Researcher: The surface to be covered is a patch of helices, loops and strands on NADH-quinone oxidoreductase subunit E from Planctomycetota.

The target sequence is: MPPAKELGEEQAVNDKQTPTEVPCETGRQILSEGLRDRIRAYLPRYPSPRAVVLPALHLIQQELGCVPPQAVRELAALLGIPAPEIQDTLTFYGFFKQHKPLGKYRVWVCRSLSCAICGGEDLLGYLQEKWQIEPGDTTADGRFTLEAAECLGACEMAPAVLINETIHARVTREKLDEILDQLP

The starting minibinder, 69 residues long, is: GLSFLRRKMEKIEELLKEFKAAKSPEEKQRIKEEILVELDEIFYNGKSMPEMPMYQPQIHQFFFEIFNQ

The predicted pose of the binder on its target:
Amino acid sequence: MPPAKELGEEQAVNDKQTPTEVPCETGRQILSEGLRDRIRAYLPRYPSPRAVVLPALHLIQQELGCVPPQAVRELAALLGIPAPEIQDTLTFYGFFKQHKPLGKYRVWVCRSLSCAICGGEDLLGYLQEKWQIEPGDTTADGRFTLEAAECLGACEMAPAVLINETIHARVTREKLDEILDQLP
Amino acid sequence: GLSFLRRKMEKIEELLKEFKAAKSPEEKQRIKEEILVELDEIFYNGKSMPEMPMYQPQIHQFFFEIFNQ
Repeated sequence: MPPAKELGEEQAVNDKQTPTEVPCETGRQILSEGLRDRIRAYLPRYPSPRAVVLPALHLIQQELGCVPPQAVRELAALLGIPAPEIQDTLTFYGFFKQHKPLGKYRVWVCRSLSCAICGGEDLLGYLQEKWQIEPGDTTADGRFTLEAAECLGACEMAPAVLINETIHARVTREKLDEILDQLP
Repeated sequence: GLSFLRRKMEKIEELLKEFKAAKSPEEKQRIKEEILVELDEIFYNGKSMPEMPMYQPQIHQFFFEIFNQ
């Protein structure tokens, strides 16, 4: 889908675009009506629309694989919250992708000083070279998304690798290859 | 008394214990949603607090425990 510079706005931006919360009617919505209904179902369960932002971002990423900038704008209109505030929340927590879908396995590798001090191998650099991707990217076969984490645990676990919800401690290159080869 | 952030972190830790103990997918999802609300309140109500940076690593770990499934 090419980037949209104009989202069918009838109102000029000269302060007029602040009331552009009129629903997008282009038929180019990326949030399905079913997903919108699930997000709306949160509203009576939480104290305010702002409290729905994180659960909604999670649902969007689950369905689409990422949270495209258009999804942020559509969510903003749905909740009546300025899109920049949703973007700030998304950026602050660092778990959401906006441009490329997550792979089947999300692989977090610690880049923290504690891993380096403990004499661990440079597993992040190893995977970058092996997979020919940068942190944040997904392998071409769609299996692995590489992530750099600021801290995954104590020095006794270093270097640590988190694959989805399973943490692996004291990982060498050889152990990492074995772990990754055993994944379905 | 306890600071806003300290109270929120303690509440999320208790919710995580319940999350790990929950047996049904429906209960796990409900608890995850409660944790997500608390994390959003931390962002919007705590982001300017000077102690916020000391809690960032723990907040990231909470996300890993509920989002990377």

Modeller: Every structure and outcome here is a computed prediction, untested by experiment.

Researcher: What do the binder mutations Leu36Gly and Val37Arg in helix 2 and Asn68Arg in helix 3 do together?

Modeller: The starting binder has no reliable placement, so its contacts are unknown. This variant is disfavored by the calculation and is also unplaced, leaving no contacts to explain why.

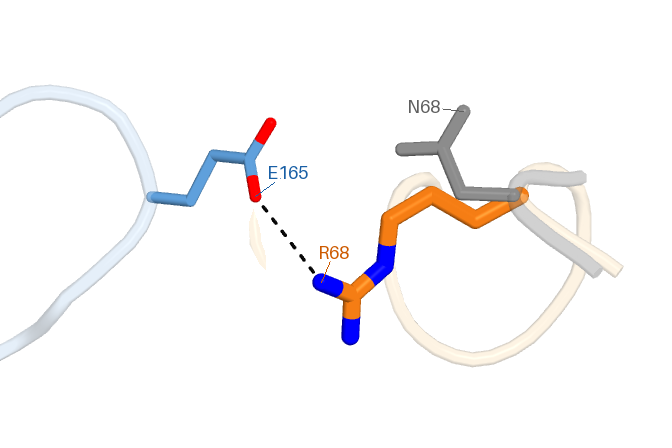
Asn68Arg near target Glu165, with the old side chain gray, the new one orange and the target blue. Dashes in these pictures mark polar contacts in a single prediction; some don't hold up in repeat predictions, and the text doesn't count them.

Researcher: And Ile59Phe, in helix 3 of the starting binder?

Modeller: Predicted affinity is lower. Neither version settles on the target, so the cause is unclear.

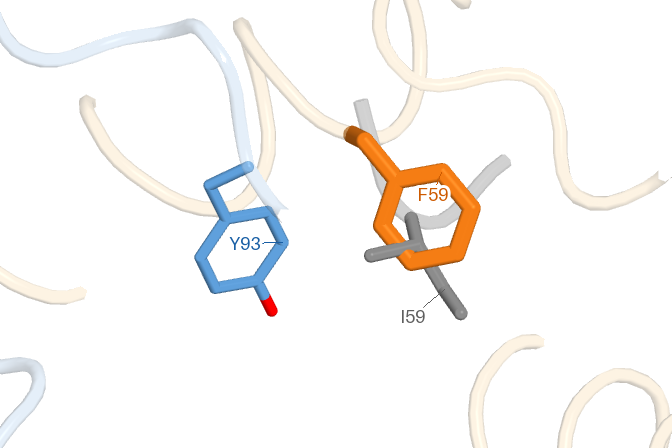
Ile59Phe beside target Tyr93.

Researcher: What about Tyr44Val in helix 2 with Gln56Tyr and Phe67Thr in helix 3?

Modeller: The calculation disfavors them, again without a dependable pose to interpret. The start remains the running best.

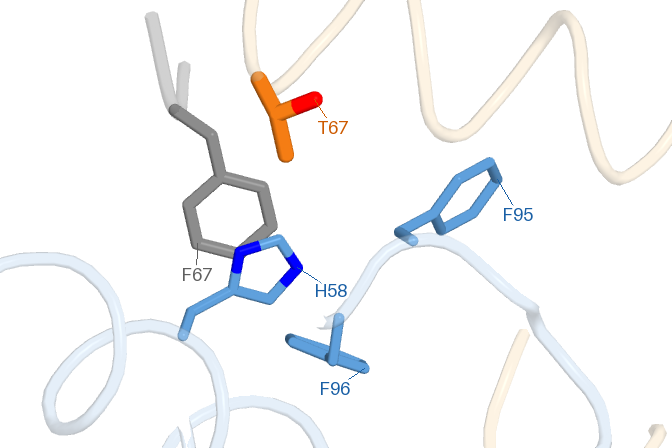
Phe67Thr with target His58, Phe95 and Phe96.

Researcher: How does His60Asn, in helix 3, fare?

Modeller: Predicted affinity is much higher, and this becomes the running best. The binder now takes a definite position, with Asn60 just brushing target loop residues Gly94 and Phe95. The smaller amide may fit where a histidine ring would crowd that loop.

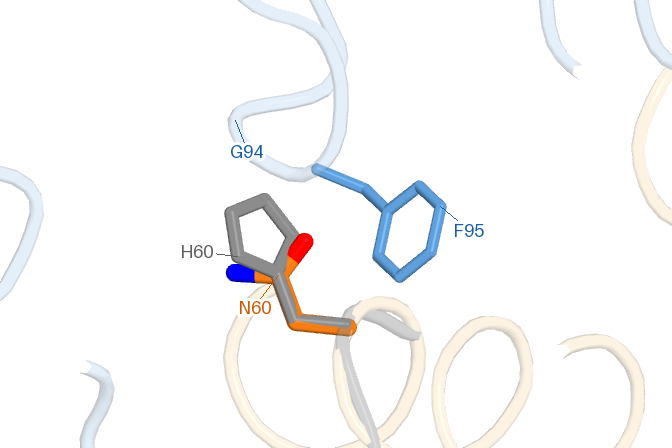
His60Asn beside target Gly94 and Phe95.

Researcher: Suppose Phe43Leu, Lys47Phe and Gln61Glu are added.

Modeller: Phe43 in helix 2 rests on target Asp88, Thr89 and Phe92, and the binder's loop residue Lys47 also meets Phe92. Gln61 in helix 3 hydrogen-bonds to the target's Cys151 backbone. The modelled interface deteriorates sharply, and the pose becomes uncertain. Removing a positive charge and adding a negative one may suit this partly acidic surface poorly, though no mutation is isolated.

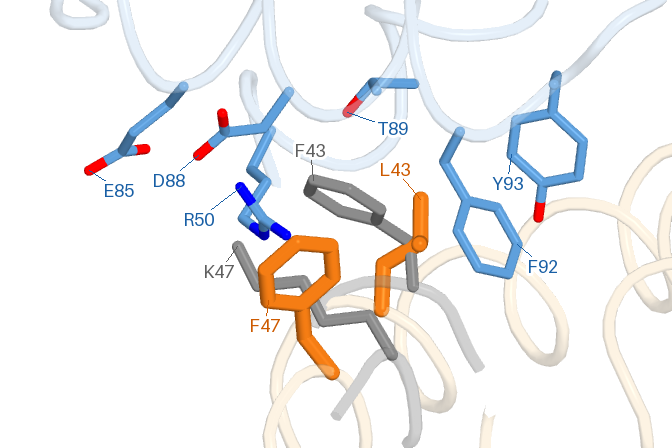
Phe43Leu and Lys47Phe with target Asp88, Thr89 and Phe92.

Researcher: What comes of Val37Tyr, Leu39Val and Phe63Lys?

Modeller: In helix 2, Val37 touches target Tyr46 and Pro47, and Leu39's backbone hydrogen-bonds to target Tyr93. Phe63 in helix 3 nestles among target Leu54, Tyr93, Phe95 and Phe96. The variant is strongly disfavored and has no trustworthy placement. Burying lysine in that hydrophobic cluster is a plausible cause, but the other mutations may contribute.

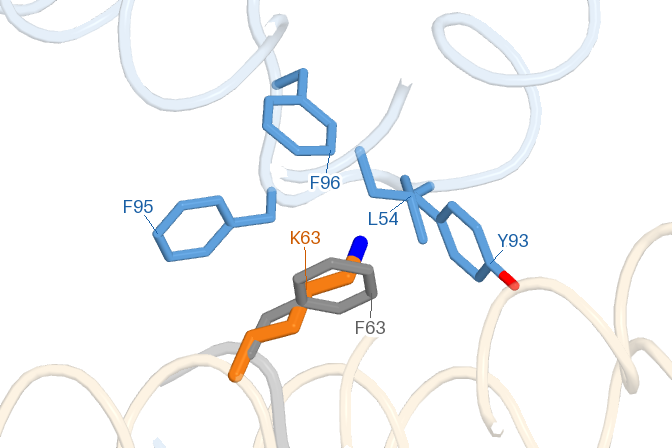
Phe63Lys among target Leu54, Tyr93, Phe95 and Phe96.

Researcher: And Gln61Arg alone?

Modeller: It replaces the glutamine bonded to target Cys151, and predicted affinity is lower. Arginine only grazes Cys151, and binder Gln56 stops packing against target Phe92. The longer side chain probably cannot reproduce the amide's hydrogen-bond geometry.

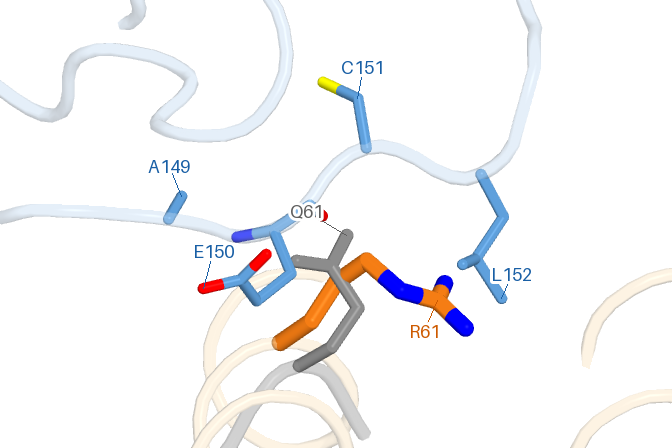
Gln61Arg near target Glu150, Cys151 and Leu152.

Researcher: What happens with Lys32Glu, Phe43Lys and Phe63Leu?

Modeller: Lys32 in helix 2 has no lasting target contact, Phe43 lies against target Asp88, Thr89 and Phe92, and Phe63 occupies the hydrophobic cluster. The modelled interface improves, so all three join His60Asn in the running best.

Lys43 forms a salt bridge with Asp88 and a hydrogen bond to Thr89 while still lying against Phe92. Binder Lys47 now pairs with Asp88 too. Leu63 keeps the same neighbours, and Glu32 stays uninvolved. The new charge pairing is a likely reason, although no variant separates these mutations.

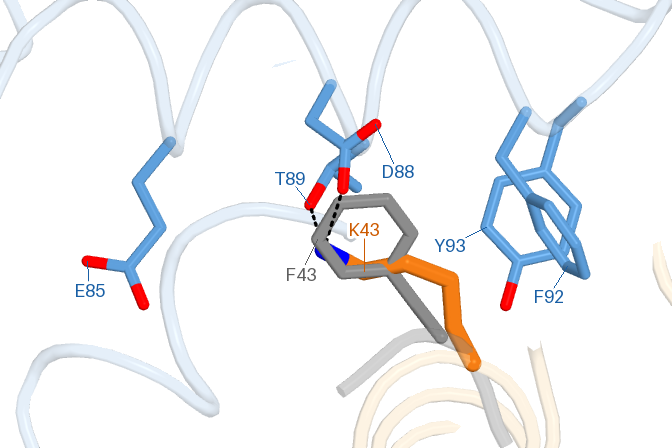
Phe43Lys with target Asp88, Thr89 and Phe92.

Researcher: What does Gln61Arg do in this background?

Modeller: Here Gln61 hydrogen-bonds to the backbones of target Glu150 and Cys151. Arginine is disfavored again. It finds no stable partner, and although binder Phe64 gains target Phe95, it leaves target Leu152, while binder Asn68 leaves target Leu162. Glutamine seems to hold this part of helix 3 in place.

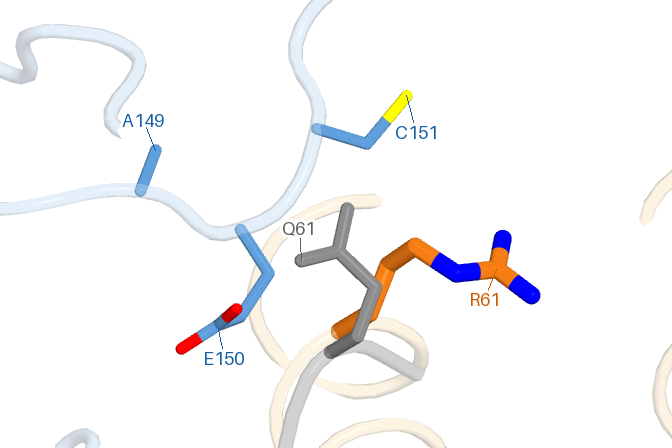
Gln61Arg near target Ala149, Glu150 and Cys151.

Researcher: How about Glu33Leu, in helix 2?

Modeller: Glu33 lies against target Arg45 and Tyr46, forming a salt bridge with the arginine. Predicted affinity drops. Leucine keeps only Tyr46, and the bridge from binder Lys43 to target Asp88 also disappears. The lost charge pairs probably outweigh any hydrophobic gain.

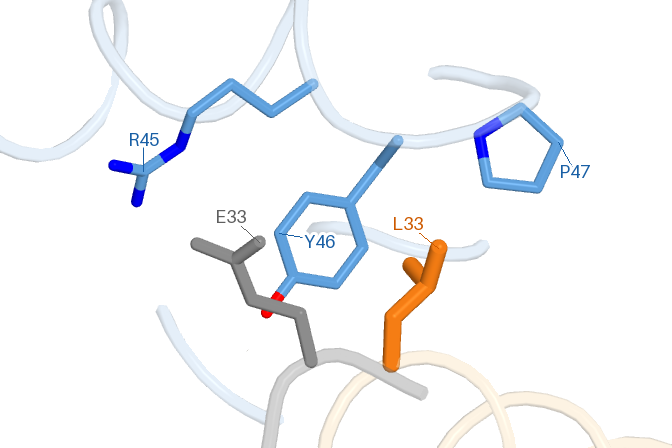
Glu33Leu beside target Arg45, Tyr46 and Pro47.

Researcher: And Gln29Glu, Pro57Leu and Phe64Tyr together?

Modeller: Gln29 in helix 2 skims target Arg45. In helix 3, Pro57 rests on target Glu150, and Phe64 on target Trp108, Ala149, Leu152 and Leu162. Predicted affinity is far lower. The binder loses its defined pose, so contacts cannot show which mutation is responsible.

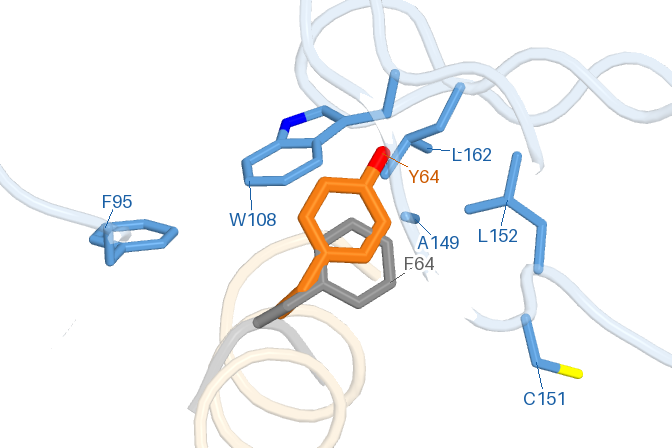
Phe64Tyr among target Trp108, Ala149, Leu152 and Leu162.

Researcher: What follows from Leu63Phe, Phe64Gly and Phe67Ala?

Modeller: Leu63 and Phe64 fill neighbouring hydrophobic patches, and Phe67 touches target His58 and Phe95. The modelled interface deteriorates severely, leaving no reliable placement. Phenylalanine at 63 is compatible with a pose in an earlier design, so stripping the rings from 64 and 67 is the likelier cause. Glycine may also weaken the helix.

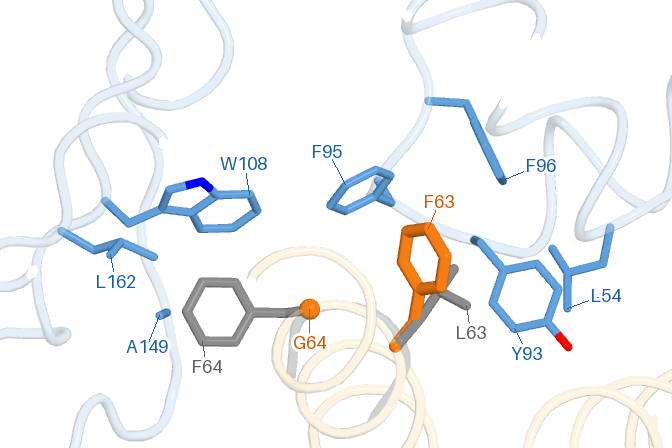
Leu63Phe and Phe64Gly with target Leu54, Tyr93, Phe95 and Trp108.

Researcher: How do Val37Phe, Lys43Trp and Phe64Ile compare with the running best?

Modeller: Val37 meets target Tyr46 and Pro47, Lys43 bridges to target Asp88, and Phe64 fills the patch by target Trp108. The calculation disfavors the combination. Phe37 retains only Pro47, and Ile64 only Trp108. Trp43 still hydrogen-bonds to target Thr89, but the salt bridges from binder positions 43 and 47 are gone. Lost charge pairing and thinner packing could both matter.

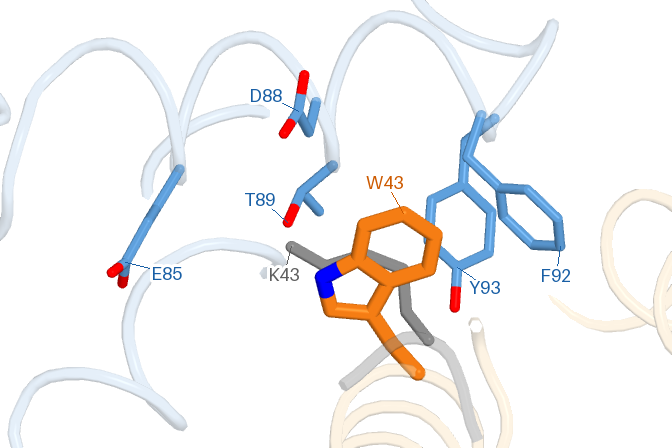
Lys43Trp with target Asp88, Thr89 and Phe92.

Researcher: What about Phe64Tyr by itself?

Modeller: Phe64 contacts target Trp108, Ala149, Leu152 and Leu162. With the hydroxyl added, predicted affinity is lower. Tyrosine keeps Trp108 and reaches target Phe95 but leaves the aliphatic residues, suggesting that their nonpolar surface accommodates a hydroxyl poorly.

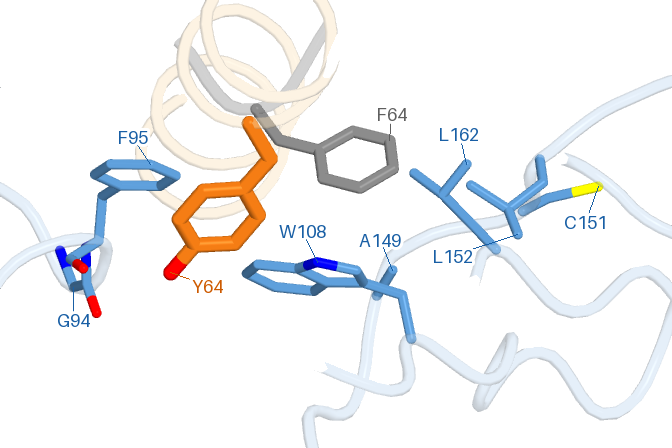
Phe64Tyr near target Phe95, Trp108, Leu152 and Leu162.

Researcher: And Pro57Leu on its own?

Modeller: Pro57 sits against target Glu150, and the modelled interface deteriorates when it is replaced. Leucine meets target Ala149 instead, while binder Gln56 and Gln61 lose their hydrogen bonds to the backbones of target Phe92 and Glu150, respectively. The extra bulk may shift helix 3.

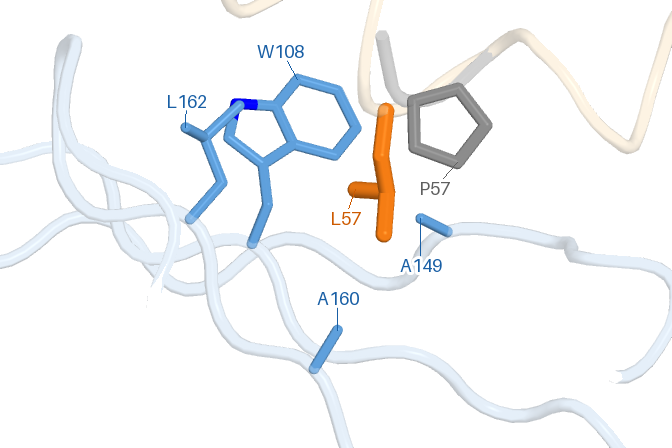
Pro57Leu near target Trp108, Ala149 and Leu162.

Researcher: What does Gln29Glu do alone?

Modeller: Gln29 makes only glancing contact with target Arg45. Predicted affinity is essentially unchanged, and the mutation is not kept. Glu29 gains a salt bridge with Arg45, which perhaps adds little because binder Glu33 already pairs with it. None of these three single mutations matches the large predicted loss of their combination, so the costs at 57 and 64 may accumulate.

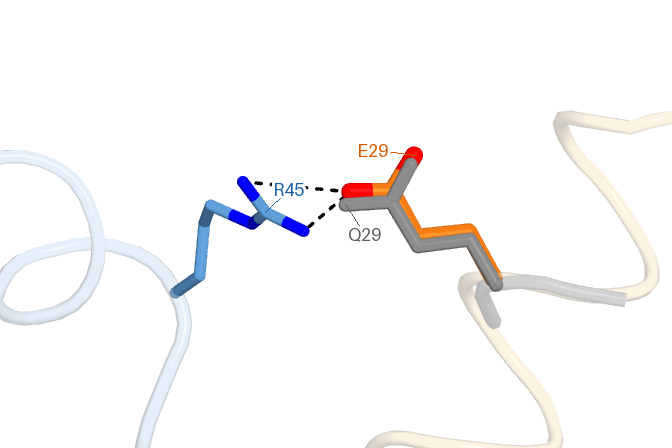
Gln29Glu beside target Arg45.

Researcher: Which design is best overall?

Modeller: The one carrying Lys32Glu, Phe43Lys, His60Asn and Phe63Leu, whose predicted affinity is far higher than the start's.

Its sequence is: GLSFLRRKMEKIEELLKEFKAAKSPEEKQRIEEEILVELDEIKYNGKSMPEMPMYQPQINQFLFEIFNQ

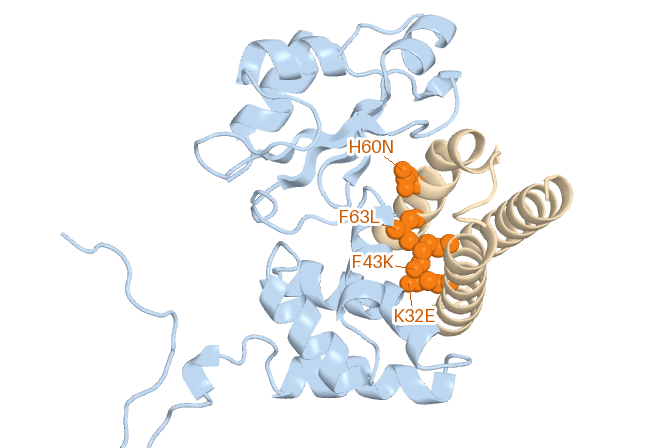
The whole complex, with the target pale blue, the binder pale orange and side chains that differ from the start as orange spheres.

Researcher: So what does this target want from a binder?

Modeller: The predictions favor a hydrophobic face on helix 3: Leu63 against target Leu54, Tyr93, Phe95 and Phe96, Phe64 in the patch by target Trp108, and Phe67 against target His58 and Phe95. Beside that face they favor compact Pro57 and amides that reach the target's backbone. In the best design, Asn60 hydrogen-bonds to target Gly94, and Gln61 to target Glu150 and Cys151.

Along helix 2 and the following loop, the favored design matches charges. Glu33 pairs with target Arg45, Lys43 and Lys47 with target Asp88, and Asp40, which no variant changes, with target Arg50.

The calculation argues against histidine at binder position 60, arginine at 61, tyrosine at 64 and leucine at 33 or 57. On the weaker evidence of combined mutations, it also disfavors lysine at 63 and removing the rings at 64 and 67.